Designing a minibinder for a Microbacterium DUF4440 protein

The target is a DUF4440 domain-containing protein from an unclassified Microbacterium. Its site spans the end of a helix, neighbouring loops and several strands.

Target sequence: MFSDLPAFRSELRDRLVAALPDEWEIVKDLMAANVSLVPAVYIEFNKFDTTFNGEALGHGQVSATADLVLADPRTADVVAEQAIEDEVVLLIRELDKSSDIGWSTATKFRLDSGPLAWRISTIALVTI

Starting binder, 63 residues: DEDESERNPEYAFLAWKLRRAFQRMKNTPPNSEEYEIYAKEIRRLLYRMFLVLLRRMRRRRRA

Predicted structure:
């Protein structure tokens, strides 16, 4: 269980750095990803829940869902599409090395701006 | 009073991760690098789950 949200975000950032090649840029949000000239990833907190898997959490505890969104600006290229898939697999394996982080889904989609992207939903227990 | 201390969200979280790790290992060839990755994860999860149970036993002994 993480001691706070910054601790969870910091662990996610460390896993991104460990899993992704150096050319990947960790950006602040979707707007930064949309204008990136290189492959980019951002962290988006999506949900806090007072339960996990049907179990109620204690006072000051939540299950937090954080989405990792990976996008490549070169997305019409078949080579770029395959490269994103490989990076998603590497990242999922890196996430599995943490006992404090789980992931539930990895979903392919297109950003409204057109590039191919993947969304990986991660879950952790966090004290707030 | 019901003993709500027997419910443990951390144990439930670890159990959820463990079920997923076993499923992935079953679909991986033995002696592969991938198999060993999952086996290491399973060992870490089992150890952490054991520590959770040990803490519960110590609390019950003092009650």
């Amino acid at each position: 269980m993480f001691s706070d949200l910054p601790a969870f975000r910091s662990e996610l950032r460390d896993r991104l750095v460990a899993a992704l090649p150096d050319e990947w840029e960790i950006v602040k949000d979707l707007m930064a990803a949309n204008v990136s000239l290189v492959p980019a990833v951002y962290i988006e907190f999506n949900k806090f829940d007072t339960t996990f898997n049907g179990e109620a959490l204690g006072h000051g505890q939540v299950s937090a869902t954080a989405d990792l969104v990976l996008a490549d600006p070169r997305t019409a290229d078949v080579v770029a599409e395959q490269a994103i898939e490989d990076e998603v697999v590497l990242l999922i394996r890196e996430l599995d090395k943490s006992s404090d982080i789980g992931w539930s889904t990895a979903t392919k989609f297109r950003l409204d701006s057109g590039p191919l992207a993947w969304r990986i939903s991660t879950i952790a227990l966090v004290t707030i | 009073d019901e003993d709500e201390s027997e419910r443990n969200p951390e144990y439930a979280f670890l159990a959820w991760k463990l079920r997923r790790a076993f499923q992935r290992m079953k679909n991986t060839p033995p002696n592969s690098e991938e198999y060993e990755i999952y086996a290491k994860e399973i060992r870490r999860l089992l150890y952490r789950m054991f520590l959770v149970l040990l803490r519960r036993m110590r609390r019950r002994r003092r009650a």

On the binder's first helix, F13 and W16 lie against target F52 and I123, while K17 and R20 hydrogen-bond to the target's backbone. The second helix meets target R93, D96, K97, S99 and D100. All structures and outcomes here come from computed predictions, not measurements. Substitutions are always in the binder, and target residues are identified as such.

1. Problem: What is the predicted verdict on P9E with K17M? Solution: Severely detrimental, so the starting design remains the running best. P9 originally rests on target L57, and K17 hydrogen-bonds to the backbone of target S98 and I101. Methionine's side chain cannot donate those bonds, a plausible cause, but the variant has no reliable placement and P9E may share the blame.

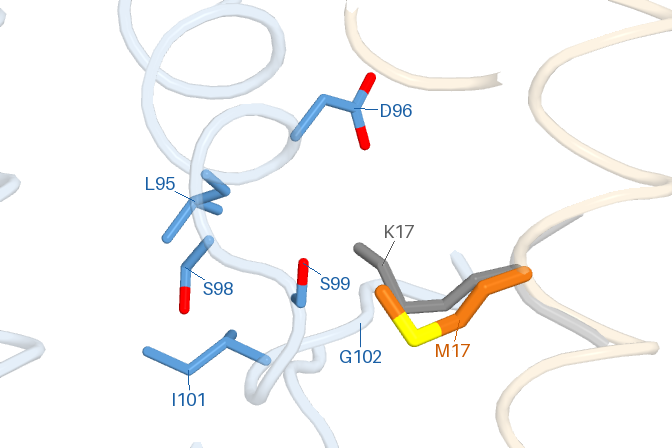
K17M overlaid on the earlier pose near target S98 and I101, with the old side chain gray, the new one orange and target residues blue. In every panel, a dashed line is a polar contact in that particular model; the text counts only contacts that most of the models share.

2. Problem: Can you tell me whether the N8R, I37F variant is predicted to bind less or more avidly than the running best? Solution: More avidly, and both substitutions are carried forward. Neither original residue touches the target consistently. Now R8 meets target E55, F37 lies against target R93, D96 and K97, and binder R44 gains a hydrogen bond to target S99. The longer side chains probably reach surface that was unused.

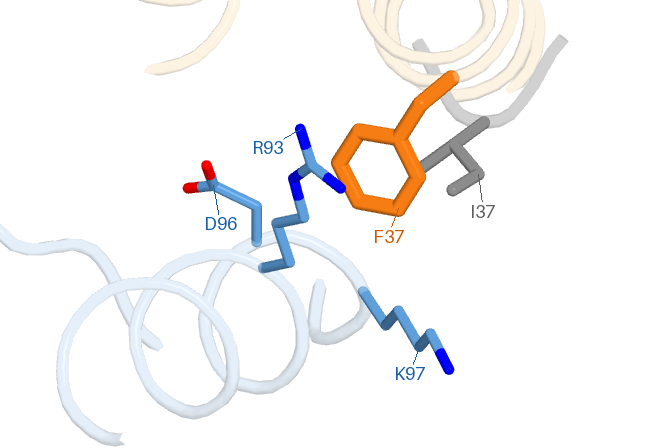
I37F beside target R93, D96 and K97.

3. Problem: If the binder carried E6D and R8H, would its modelled binding get stronger? Solution: No, it would stay about the same, and neither is kept. Position 6 loses its faint contact with target M1 and Q61, position 8 leaves target E55, and R44 loses its bond to target S99. These contacts appear to be dispensable here.

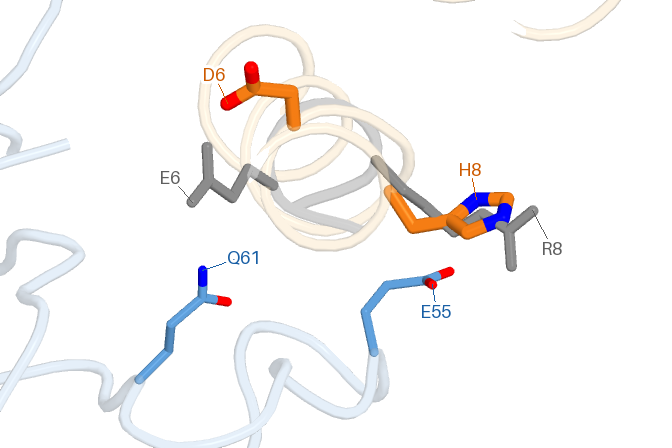
R8H and E6D with target E55 and Q61.

4. Problem: What affinity change is expected for F13V with Y38D? Solution: A large decrease, and the pair is discarded. F13 nestles among target F52, D100, I101, I123, A124 and L125, whereas Y38 only grazes target D96. The variant cannot be placed with confidence. Valine may be too small for this mostly hydrophobic patch, and D38 may also repel target D96.

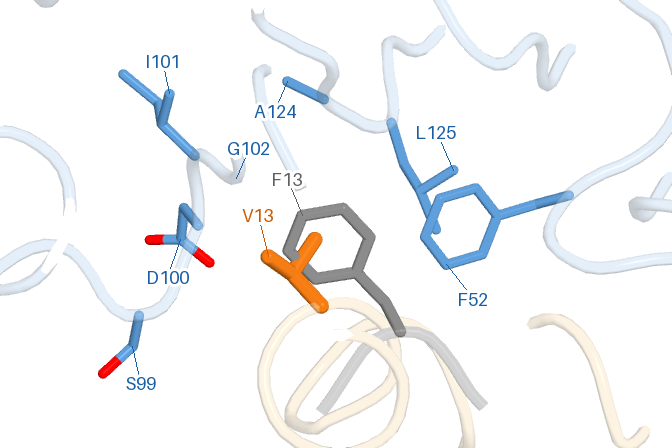
F13V among target F52, I101, A124 and L125.

5. Problem: The computed verdict on R20L with R24H? Solution: Detrimental, so both arginines stay. R20 hydrogen-bonds to the backbone of target W103 and S104, but L20 merely brushes that tryptophan. H24 still leans on target W103, yet lacks the salt bridge from R24 to target D96. Arginine's reach and charged, hydrogen-bonding tip seem to suit this region.

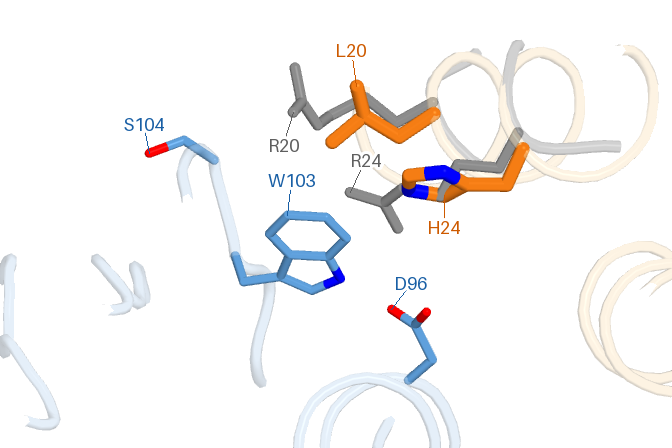
R24H and R20L near target D96, W103 and S104.

6. Problem: Would you expect the K17M, R20L variant to bind less or more avidly than the running best? Solution: Far less avidly, by prediction, and it is set aside. K17 and R20 together bond to the backbone of target S98, I101, W103 and S104, and with them replaced no dependable pose emerges. Nonpolar side chains would cover backbone groups without satisfying them, which may explain the loss.

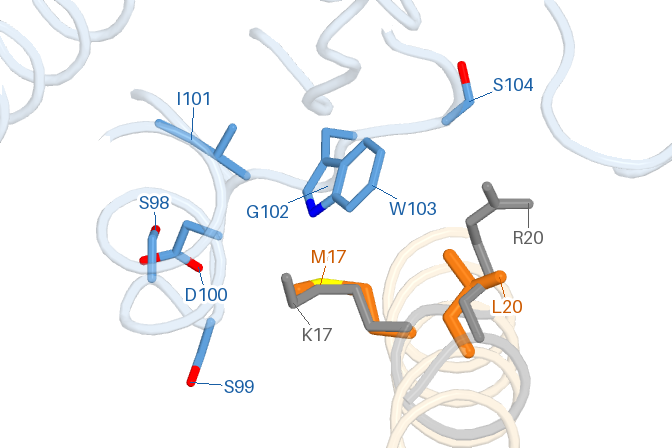
K17M and R20L along target S98 through S104.

7. Problem: With R24P and R44A, would predicted binding strengthen? Solution: No, it would weaken, and the running best stands. R24 pairs with target D96 and touches target W103, while R44 bonds to target S99 and the backbone of target D96 and K97. Neither replacement holds a steady contact. Proline may also disturb the first helix, though the two substitutions cannot be weighed separately.

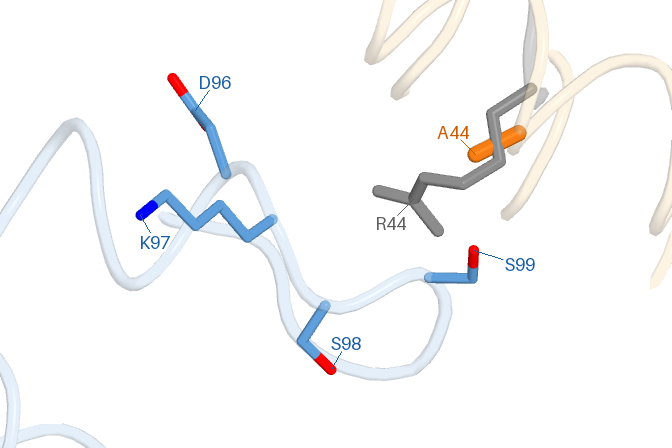
R44A facing target D96, K97, S98 and S99.

8. Problem: What is the expected affinity change for E10D with F37W? Solution: A decrease, so neither is adopted. W37 retains target R93 and D96 but loses target K97. Position 10 exchanges a like-charge approach to target D100 for a light touch on target L125, and P9 slips off target L57. Tryptophan's bulk may fit poorly, and any relief of repulsion is apparently too little to compensate.

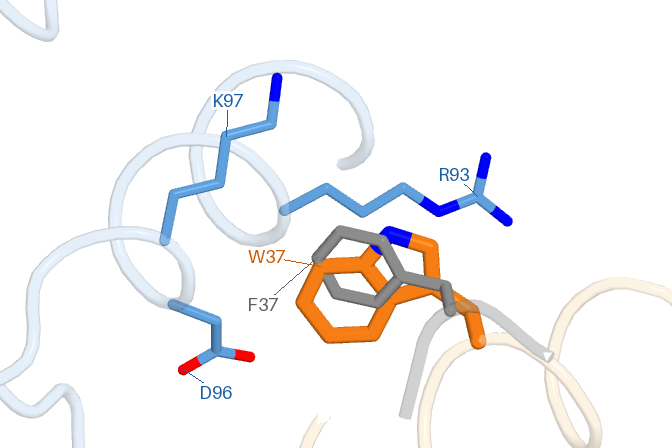
F37W beside target R93, D96 and K97.

9. Problem: And the predicted verdict on P9A with F37H? Solution: Highly beneficial, making this design the running best. H37 gives up target K97 but stays against target R93 and D96, adding a hydrogen bond to the aspartate. Where P9 rested on target L57, A9 skims target M1, L57, Q61 and L125. Elsewhere, contacts are both gained and lost. A polar ring plausibly suits this charged helix, although alanine may contribute too.

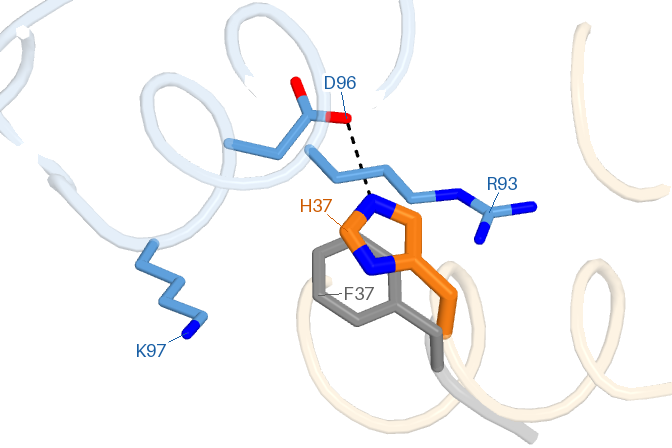
F37H beside target R93, D96 and K97.

10. Problem: May I ask whether the F13N, Y38K variant should bind less or more avidly? Solution: Much less avidly in the model, so it is dropped. The hydrophobic seat of F13 and the glancing contact of Y38 with target D96 give way to an uncertain pose. Both charges at position 38 have now accompanied a large loss, which points toward the removal of F13 as the shared cause.

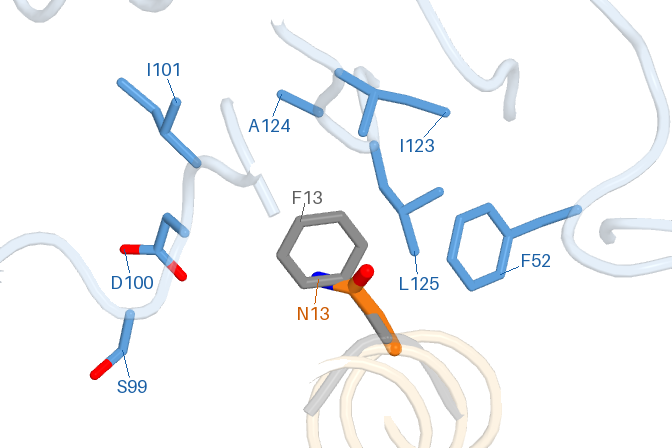
F13N overlaid on the earlier pose, among target F52, I101, I123 and L125.

11. Problem: If the binder carried A9L and K17N, would computed binding get stronger? Solution: No, it would weaken greatly, so A9 and K17 remain. L9 presses more firmly than alanine on target M1 and L57. N17 keeps the backbone bond to target I101 but loses the one to target S98, along with lysine's packing, and the salt bridge from R24 to target D96 disappears. Asparagine may be too short to span the loop, though leucine could also shift the helix.

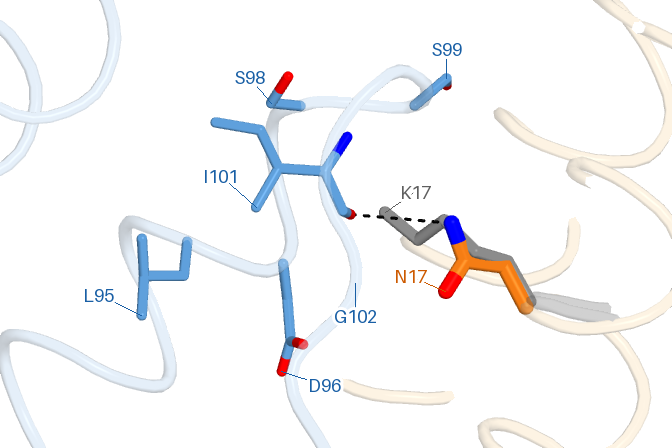
K17N near target S98, I101 and G102.

12. Problem: What change in affinity do we expect from A12M with R56M? Solution: An increase, and both enter the running best. A12 hardly reaches target F52, whereas M12 lies against target F52 and E55. Binder S5 gains a hydrogen bond to target Q61 and W16 meets target N53, while E6 loosens from target M1. Binder position 56 makes no steady contact either way, so added packing by M12 is the likelier, though unproven, explanation.

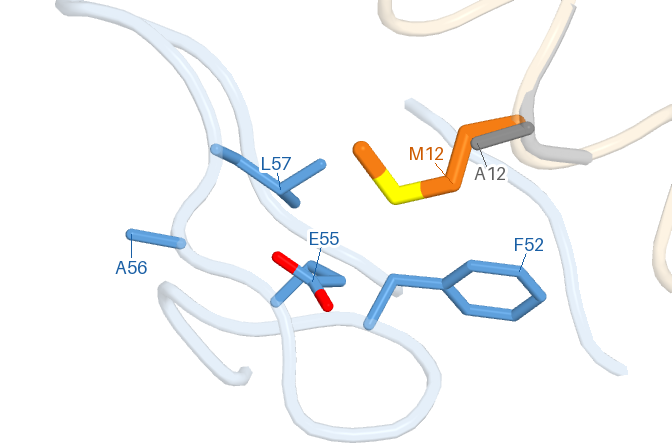
A12M beside target F52, E55, A56 and L57.

13. Problem: What verdict is predicted for F13A with E33D? Solution: Strongly detrimental, and neither is retained. E33 only grazes target R93, while F13 covers the hydrophobic patch that alanine's methyl group would probably leave empty. As with valine and asparagine there, no trustworthy pose results.

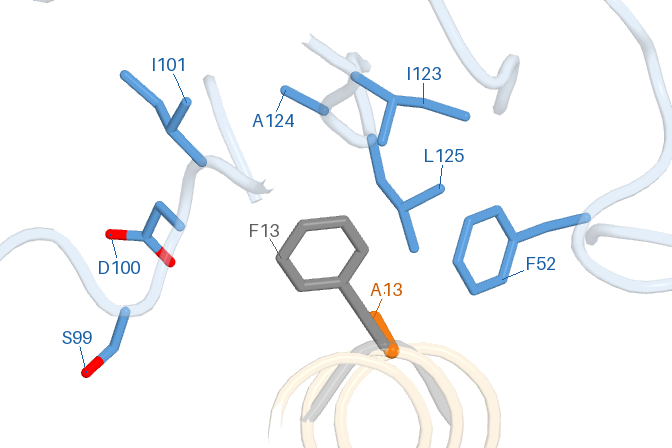
F13A overlaid on the earlier pose, among target F52, I101, I123 and L125.

14. Problem: Is the S5Q, E6D variant predicted to bind less or more avidly than the running best? Solution: About equally avidly, so nothing changes. In place of the bond from S5 to target Q61, Q5 bonds to that residue through its own backbone, touches target G58 and bonds to the backbone of target H59. D6 turns faint contacts into packing on target M1 and a bond to target Q61. The added contacts do not explain the flat result.

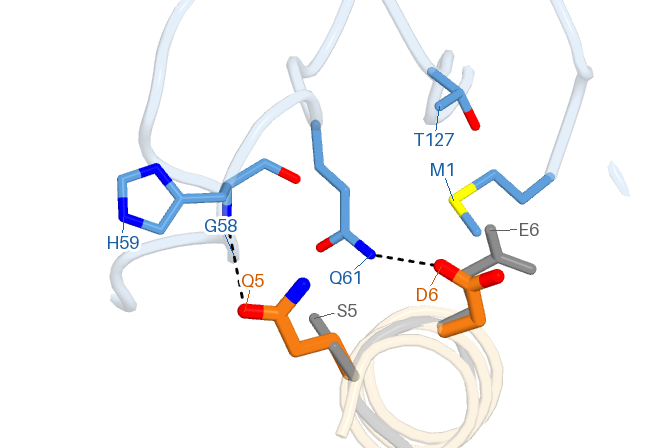
S5Q and E6D with target M1, G58, H59 and Q61.

15. Problem: Would S5Q with H37F strengthen modelled binding? Solution: No, it would weaken instead, and the running best holds. F37 regains target K97 but cannot form histidine's hydrogen bond to target D96. Position 5 loses its bond to target Q61, and contacts shift around K17, R44 and L45. Since S5Q is tolerated alongside E6D, losing histidine is the more probable cause.

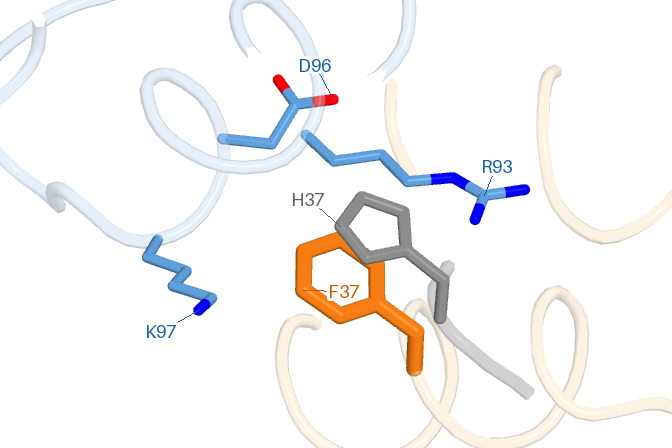
H37F beside target R93, D96 and K97.

16. Problem: What is the expected affinity change for E33D with E34T? Solution: None to speak of, and the pair is not kept. Both glutamates scarcely touch target R93, whereas D33 forms a salt bridge and T34 a hydrogen bond with it. Competition from water may leave such bonds with little net value.

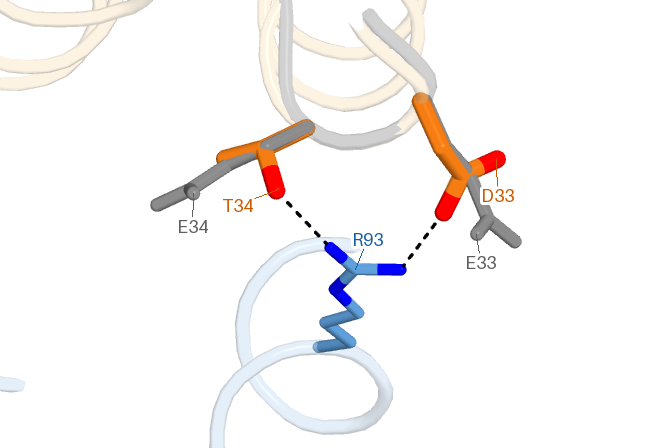
E34T and E33D around target R93.

The overall best is design 12, which carries N8R, P9A, A12M, I37H and R56M relative to the start. It is predicted to bind far better than the starting design, with a confidently modelled interface.

Final sequence: DEDESERRAEYMFLAWKLRRAFQRMKNTPPNSEEYEHYAKEIRRLLYRMFLVLLRMMRRRRRA

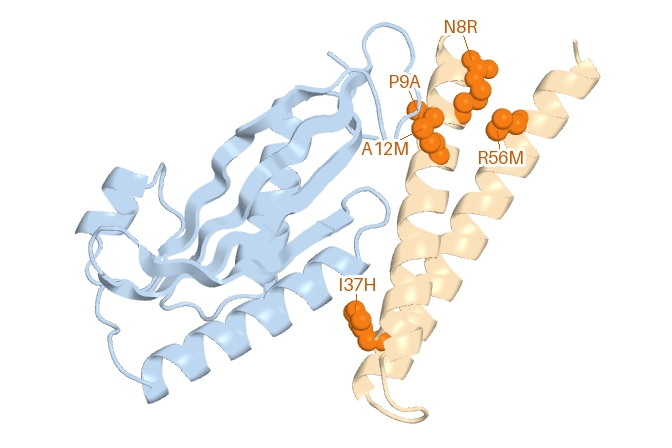
The whole final complex, with the target pale blue, the binder pale orange and side chains that differ from the start as orange spheres.

What, then, does this target want? Because substitutions come in pairs, each position's role is an inference. On the first helix, the predictions favor a hydrophobic cluster around target F52: aromatic F13 reaching target I101, I123 and L125, W16 alongside, and a longer side chain such as methionine at position 12. They also favor long, positively charged hydrogen-bond donors at positions 17, 20 and 24, which in the final design engage the target's backbone from S98 to S104.

On the second helix, the predictions favor a compact polar ring, histidine, at position 37, bonding to target D96. R44 holds that same residue's backbone, and R48, never varied, pairs with target D100. They disfavor shrinking F13, replacing the backbone-binding lysine and arginines with short or nonpolar residues, and putting tryptophan at position 37. Extra polar contacts from positions 5, 6, 33 and 34 bring no clear predicted gain.